# Mutating a minibinder against a DUF2489 domain-containing protein

Our target is a bacterial DUF2489 domain-containing protein.

Here is its sequence: MKMRHKEYIEKQRKRAANVAIGMLDGSIHYLEGAIELSSLRFEVGLPEDDKDFLAFTGVASEVDHLPIGAPRQYWSQEALYRHEPEIQQSIRWAKKISLSECKSIVARFNA

And here is the 63-residue minibinder we start from: NRKRRRLLKRLYILRYLYHKLAQRMANGEVKDEEDAEEAEEALEKLRRRIEKVIRELRRVDRQ

The predicted pose of the binder on its target:
């Protein structure tokens, strides 16, 4: 049990690093990645108030009204098109406030 | 009170993000005028969100 728990944590840490790398190089949608990092904060064996992951909790909270990721399937094409400018503006905002935390997560877990 | 605790945590996160970005700008950590304008817009959005959370906390505290 202890060995499987530690292995799970290490797996989630590698996943967090891979998500952050994709956010930095553009292969992962930044807001989708931020939402995933916010949810991974419970899986990486860190204190609840870890500042790197809190930044993504903040981003996720501020974009929770936007159709990002799986929820897009429940929105009409017209509604998705109408919200695209706000999504793009939110990506710019999110990067301004959290890009250094992406880099920190990569440095911490991609060793 | 769960709602109050959640609002305080959100306020803490927003203030932390505001202070961090403001400090970077004060330290000259912007690439150009466009980057500075985007950073200022981000600070303004954070300020508005902080004000909204404070108003919500006041409403909860009046209960």
């Amino acid at each position: 049990m202890k060995m499987r728990h530690k292995e799970y944590i290490e797996k989630q840490r590698k996943r967090a690093a891979n998500v952050a790398i994709g956010m930095l190089d553009g292969s992962i949608h930044y807001l989708e990645g931020a939402i995933e990092l916010s949810s991974l904060r419970f899986e990486v064996g860190l204190p609840e108030d870890d500042k790197d992951f809190l930044a993504f909790t903040g981003v996720a909270s501020e974009v929770d009204h936007l159709p990002i990721g799986a929820p897009r399937q429940y929105w009409s094409q017209e509604a998705l098109y109408r919200h695209e400018p706000e999504i793009q503006q939110s990506i710019r905002w999110a990067k301004k406030i959290s890009l250094s935390e992406c880099k920190s997560i990569v440095a911490r877990f991609n060793a | 009170n769960r709602k109050r605790r959640r609002l305080l945590k959100r306020l803490y996160i927003l203030r932390y993000l505001y202070h961090k970005l403001a400090q970077r700008m004060a330290n000259g950590e912007v690439k150009d005028e466009e980057d500075a304008e985007e950073a200022e817009e981000a600070l303004e959005k954070l300020r508005r969100r902080i004000e909204k959370v404070i108003r919500e906390l006041r409403r909860v505290d009046r209960q």

Every structure and every change in binding we discuss comes from computation, not from measurement.

## 1. L17A

We begin with L17A in the binder, which is predicted to bind far more poorly than the starting design. L17, on the binder's first helix, rests against the target's A55. With alanine there, the binder can no longer be placed on the target with confidence. We can infer that the leucine supplies hydrophobic bulk that a lone methyl group cannot replace.

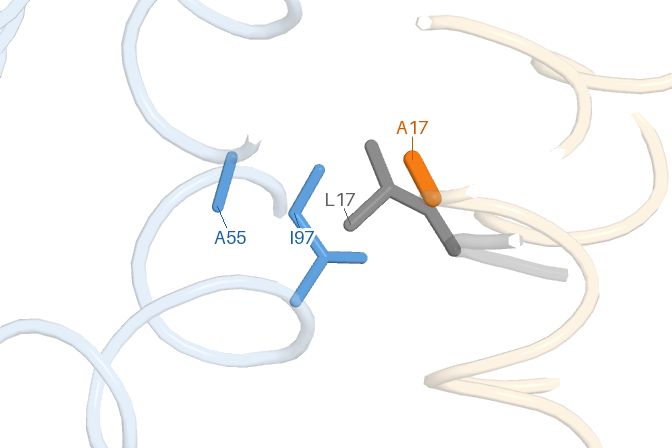
L17A near target A55 and I97, with the old side chain in gray, the new one in orange and target residues in blue. Each close-up shows one of several predicted models, with close polar atoms joined by dashes; the discussion ignores those that don't recur across predictions.

## 2. Y16W

The predicted affinity conferred by Y16W exceeds that of the running best, still our starting design. The first-helix tyrosine lies against target K51. Tryptophan keeps that contact and extends to target A55 and E101, while binder Y12 also settles against K51. The larger ring probably helps by covering more surface. We carry W16 forward.

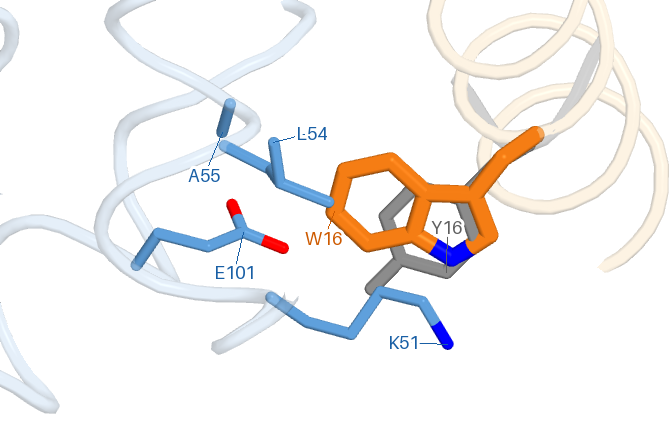
Y16W beside target K51, L54, A55 and E101.

## 3. E38A and L46P

The mutant with E38A and L46P is expected to lose a great deal of affinity. On the binder's second helix, E38 grazes target R92 and K96, and L46 leans on target W93. After the mutations, no reliable binding arrangement emerges. Proline within a helix is a natural suspect, since it breaks backbone hydrogen bonding, but we cannot separate the two effects.

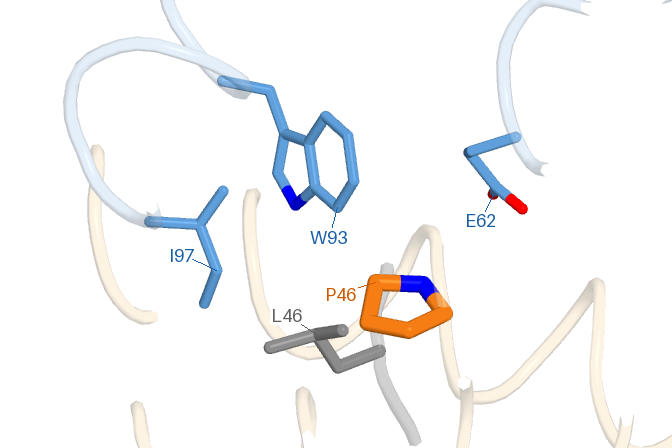
L46P with target E62, W93 and I97.

## 4. A39R and L46M

Put A39R and L46M into the second helix, and we likely have a poorer binder than the running best. Methionine keeps the contact with target W93 and adds I97. But where A39 sits snugly against target K96, arginine brings one positive charge close to another, and binder L21 and A42 lose touch with that lysine. Repulsion may outweigh the gains, which include a salt bridge from binder R24 to target E101, though the methionine could share the blame.

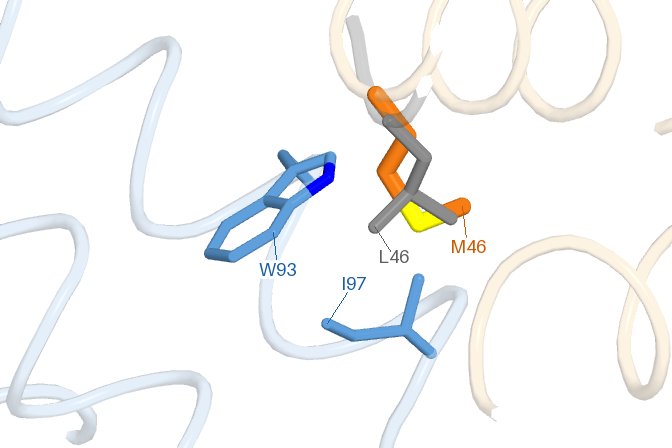
L46M next to target W93 and I97.

## 5. R10K and R24Q

With R10K and R24Q, the computed affinity surpasses that of the running best. Both lie on the first helix. Position 10 trades a hydrogen bond to target S61 for a salt bridge with target E62, while position 24 only shifts a glancing contact from target K96 to S100. Binder Y12 also gains a hydrogen bond to target K51. The new charge pair is a plausible explanation, although neither mutation is tested alone. We keep both.

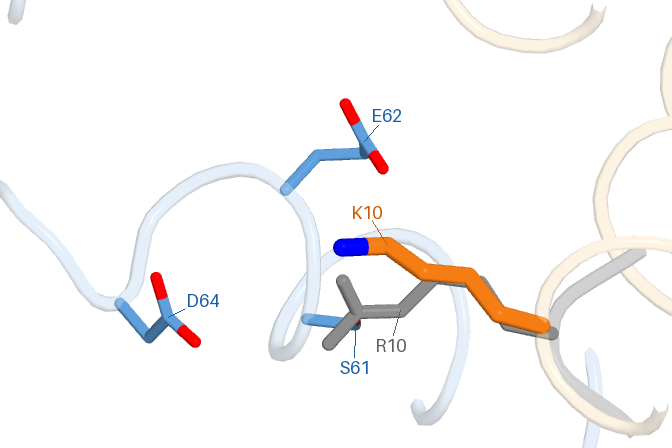
R10K with target S61, E62 and D64.

## 6. W16E

The W16E mutant is predicted to suffer a large loss of affinity. Glutamate does what you might hope and forms a salt bridge with target K51. But the ring that covered target K51 and A55 is gone, and binder Y12 loses its hold on target K51 and L54. Apparently this patch values broad packing much more than a charge pair, which fits tryptophan's advantage over tyrosine.

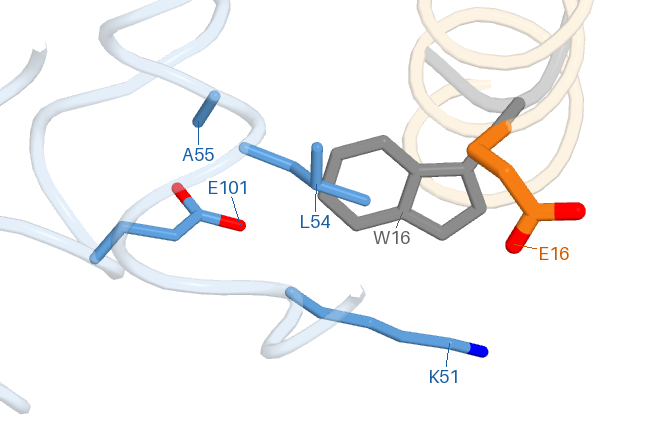
W16E among target K51, L54, A55 and E101.

## 7. L14V

L14V likely makes a weaker binder than the running best. From the first helix, leucine reaches target E62, whereas the shorter valine makes no lasting contact with the target. Binder K10 also loses its salt bridge to E62, and a new one between binder K9 and target E48 does not appear to compensate. Both reach and valine's poorer fit to helices may matter here.

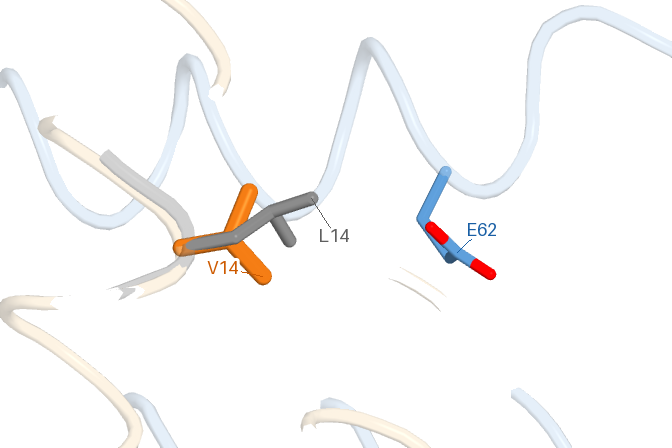
L14V and target E62.

## 8. K9R and R49V

The modelled affinity conferred by K9R and R49V trails that of the running best. On the first helix, K9 sits near the like charge of target R41, and arginine instead brushes target E48. On the second, V49 still touches target E62 but cannot form the salt bridge that R49 makes. Binder Y12 also loses its hydrogen bond to target K51, and binder L14 its contact with E62. This pair cannot tell us which mutation is responsible.

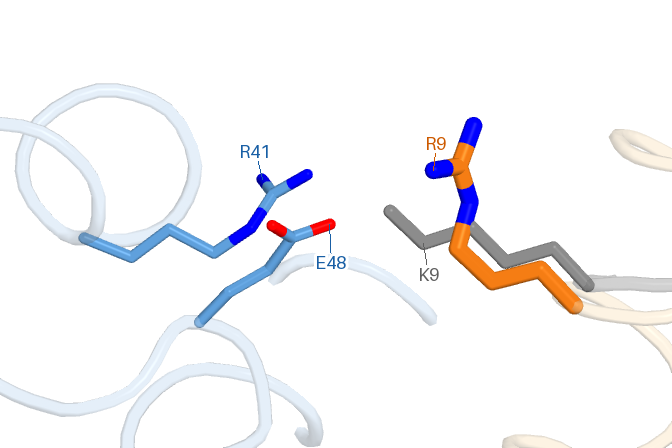
K9R with target R41 and E48.

## 9. K45T

We expect the K45T mutant to lose affinity sharply. Yet both lysine and threonine at this second-helix position lie against target W93, so the contacts do not explain the result. Perhaps lysine's long hydrocarbon stem covers the ring better, or perhaps threonine, which branches right next to the backbone, unsettles the helix.

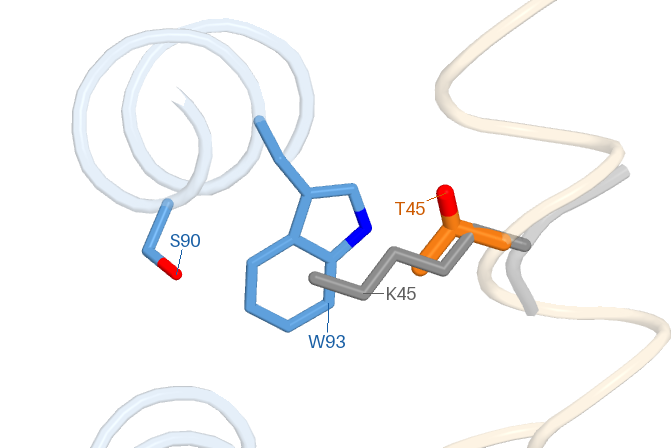
K45T near target S90 and W93.

## 10. K10H and L46I

K10H and L46I together likely give a far poorer binder than the running best. Histidine rests on target S61, giving up the lysine's salt bridge with E62. Isoleucine only skims target W93 and I97, where leucine sits firmly on W93. Binder Y12, L14 and A42 lose packing too, although L17 gains target I97. Both helices seem to loosen their grip, and either mutation could be the cause.

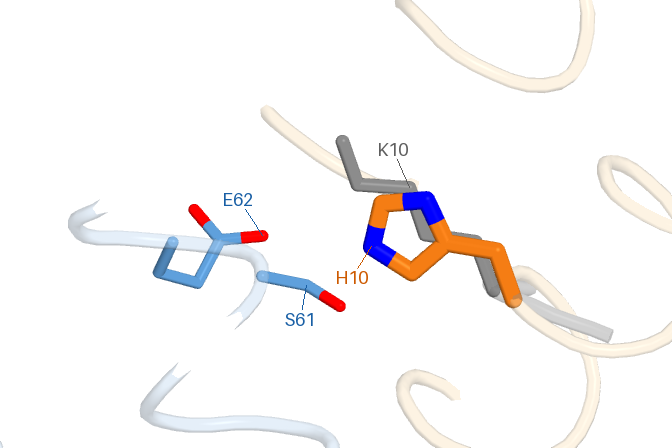
K10H beside target S61 and E62.

## 11. L21N and K45L

The predicted affinity with L21N and K45L roughly equals that of the running best. On the first helix, position 21 leaves target K96 for I97, where asparagine touches the residue and hydrogen-bonds to its backbone. Leucine at 45 maintains the contact with target W93. That suggests position 45 needs a hydrocarbon surface more than a charge, though one mutation could be masking the other. We take neither forward.

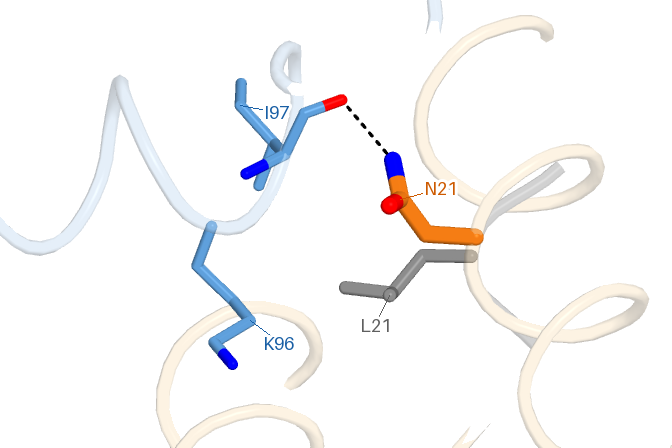
L21N with target K96 and I97.

## 12. E38V

The E38V mutant is computed to lose affinity for the target. In the running best, binder E38 makes only slight contact with target K96, and valine actually packs more closely against it. So why the loss? One possibility is that a negative charge is useful near this lysine even without a steady salt bridge, and extra packing cannot replace it.

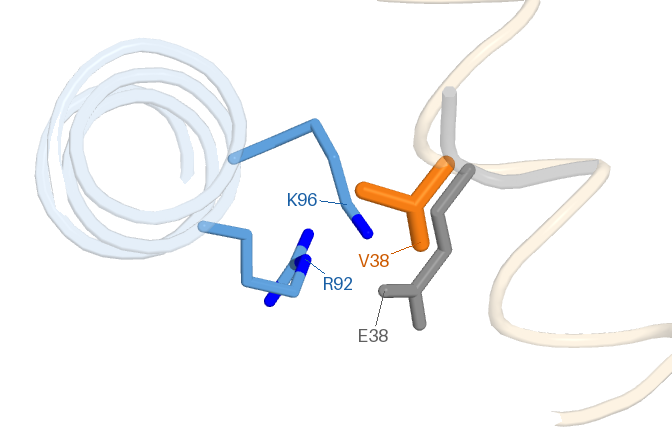
E38V near target R92 and K96.

## 13. L46S

With L46S, we likely have a better binder than the running best. Leucine presses against target W93, whereas serine hydrogen-bonds to it. Remember that tryptophan offers a polar NH as well as a greasy face.

The smaller residue may also let the helices settle differently. Binder E41 gains a salt bridge with target R92, binder L17 reaches target I97, and binder I13 moves from target T57 to G58, though binder Y12 gives up its hydrogen bond to target K51. S46 joins the running best.

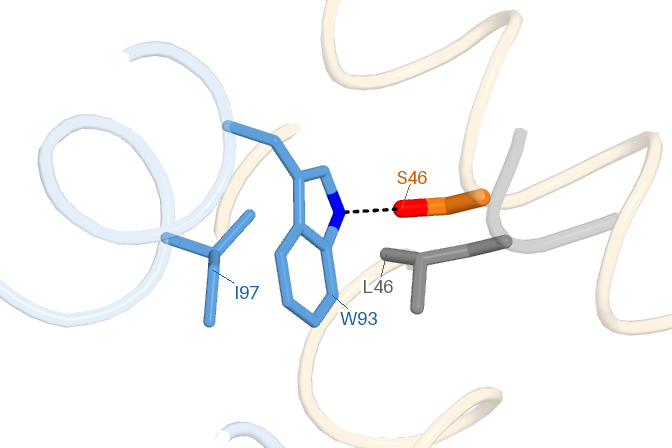
L46S alongside target W93 and I97.

## 14. R49I and K52R

The affinity predicted for R49I with K52R about matches that of the running best. Isoleucine gives up the salt bridge to target E62 but nestles against both E62 and W93. One turn along the second helix, position 52, previously without a stable contact, now forms its own salt bridge with E62. It is tempting to call that compensation, but a double mutant alone cannot establish it. The running best stays as it is.

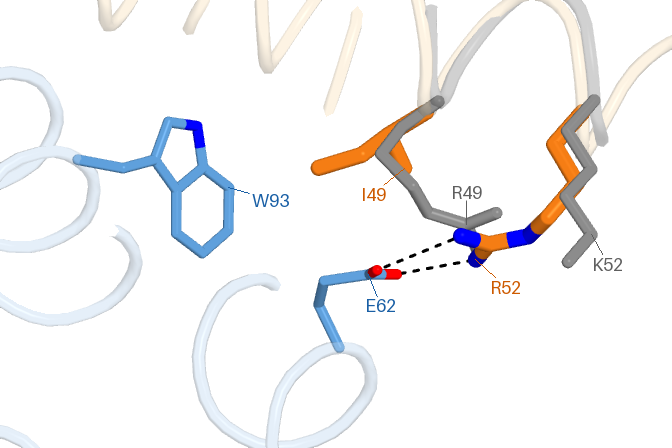
R49I and K52R with target E62 and W93.

## 15. E38K

The E38K mutant is predicted to lose much of its affinity. In the running best, binder E38 now lies against target K96. Reverse its charge, and we get no dependable placement of the binder. Repulsion from target K96 and nearby R92 is a reasonable inference, and it fits the milder loss when valine simply removes the charge.

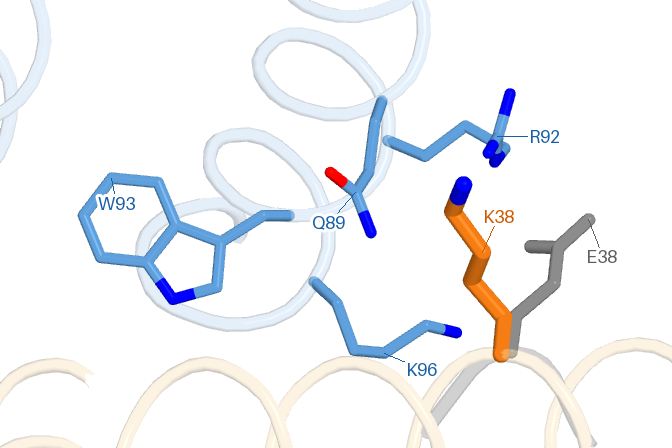
E38K, laid onto the earlier design's pose, with target Q89, R92, W93 and K96.

## 16. R49I

R49I on its own likely leaves the binder on par with the running best. Again isoleucine contacts target E62 and W93 without the salt bridge, and binder L14 slips off E62. So K52R is not needed to hold predicted affinity level in the earlier pair. More plausibly, packing against W93 makes up for the missing charge, or that salt bridge contributes little. We stay with R49.

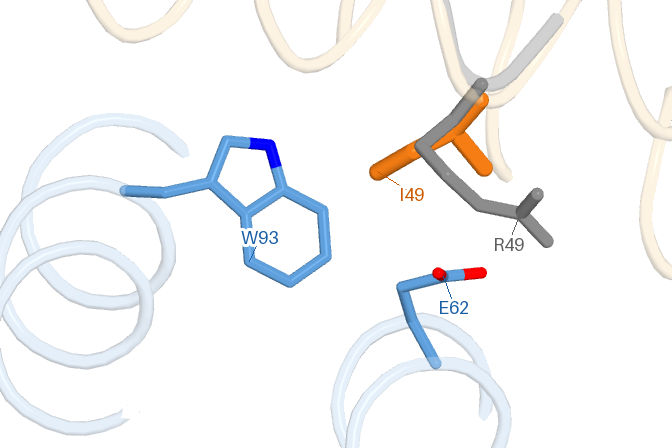
R49I next to target E62 and W93.

## 17. K20Y

The computed affinity with K20Y falls far below that of the running best. From the first helix, K20 hydrogen-bonds to the backbone of target I97, lies along target E101 and forms a salt bridge with it. With tyrosine, no trustworthy bound structure is found. A rigid, neutral ring presumably cannot stand in for a flexible chain whose charged tip serves both partners.

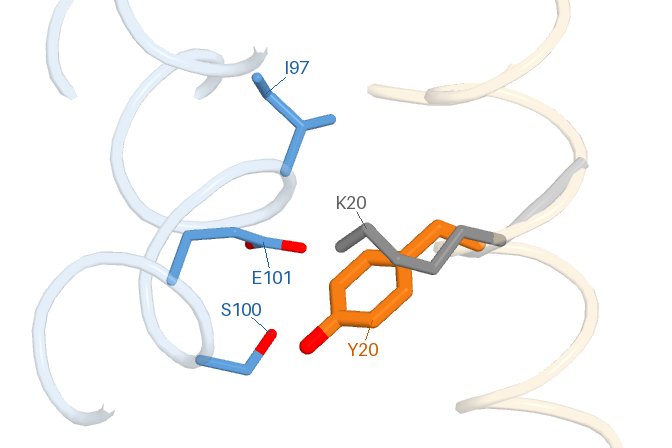
K20Y, superimposed on the earlier design's pose, with target I97, S100 and E101.

## What this target wants from a binder

Our best design overall is mutant 13, which carries R10K, Y16W, R24Q and L46S. It is predicted to bind far better than the starting design, and its interface is modelled with confidence.

Here is its sequence: NRKRRRLLKKLYILRWLYHKLAQQMANGEVKDEEDAEEAEEALEKSRRRIEKVIRELRRVDRQ

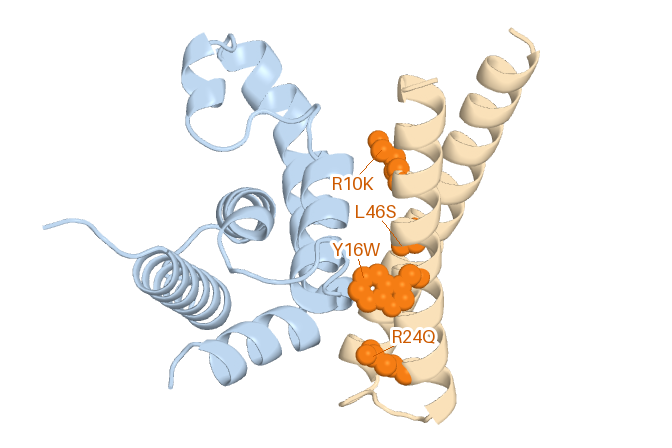
The whole final complex, with the target in pale blue, the binder in pale orange and the side chains that differ from the start as orange spheres.

So what should you take away? On the binder's first helix, the predictions favor substantial hydrophobic side chains: tryptophan at 16 over target K51, L54 and A55, leucine at 17 against target A55 and I97, and leucine at 14 by target E62. Binder I13 also packs here, though it is never varied. Lysines flank this patch, with binder K20 pairing with target E101 and binder K10 with target E62. The evidence for K10 comes only from double mutants.

On the second helix, the predictions favor an acidic residue at 38 near target K96, in a region where binder D35 and E41 form salt bridges and the small A39 and A42 fit closely. Around target W93, they favor a hydrogen-bonding serine at binder position 46 and a side chain with some hydrocarbon length at 45. Position 49 accepts either arginine or isoleucine.

Finally, the predictions argue against trimming binder positions 14, 16 and 17, putting tyrosine at 20 or threonine at 45, and bringing positive charge toward target K96. Proline within the second helix is probably best avoided too.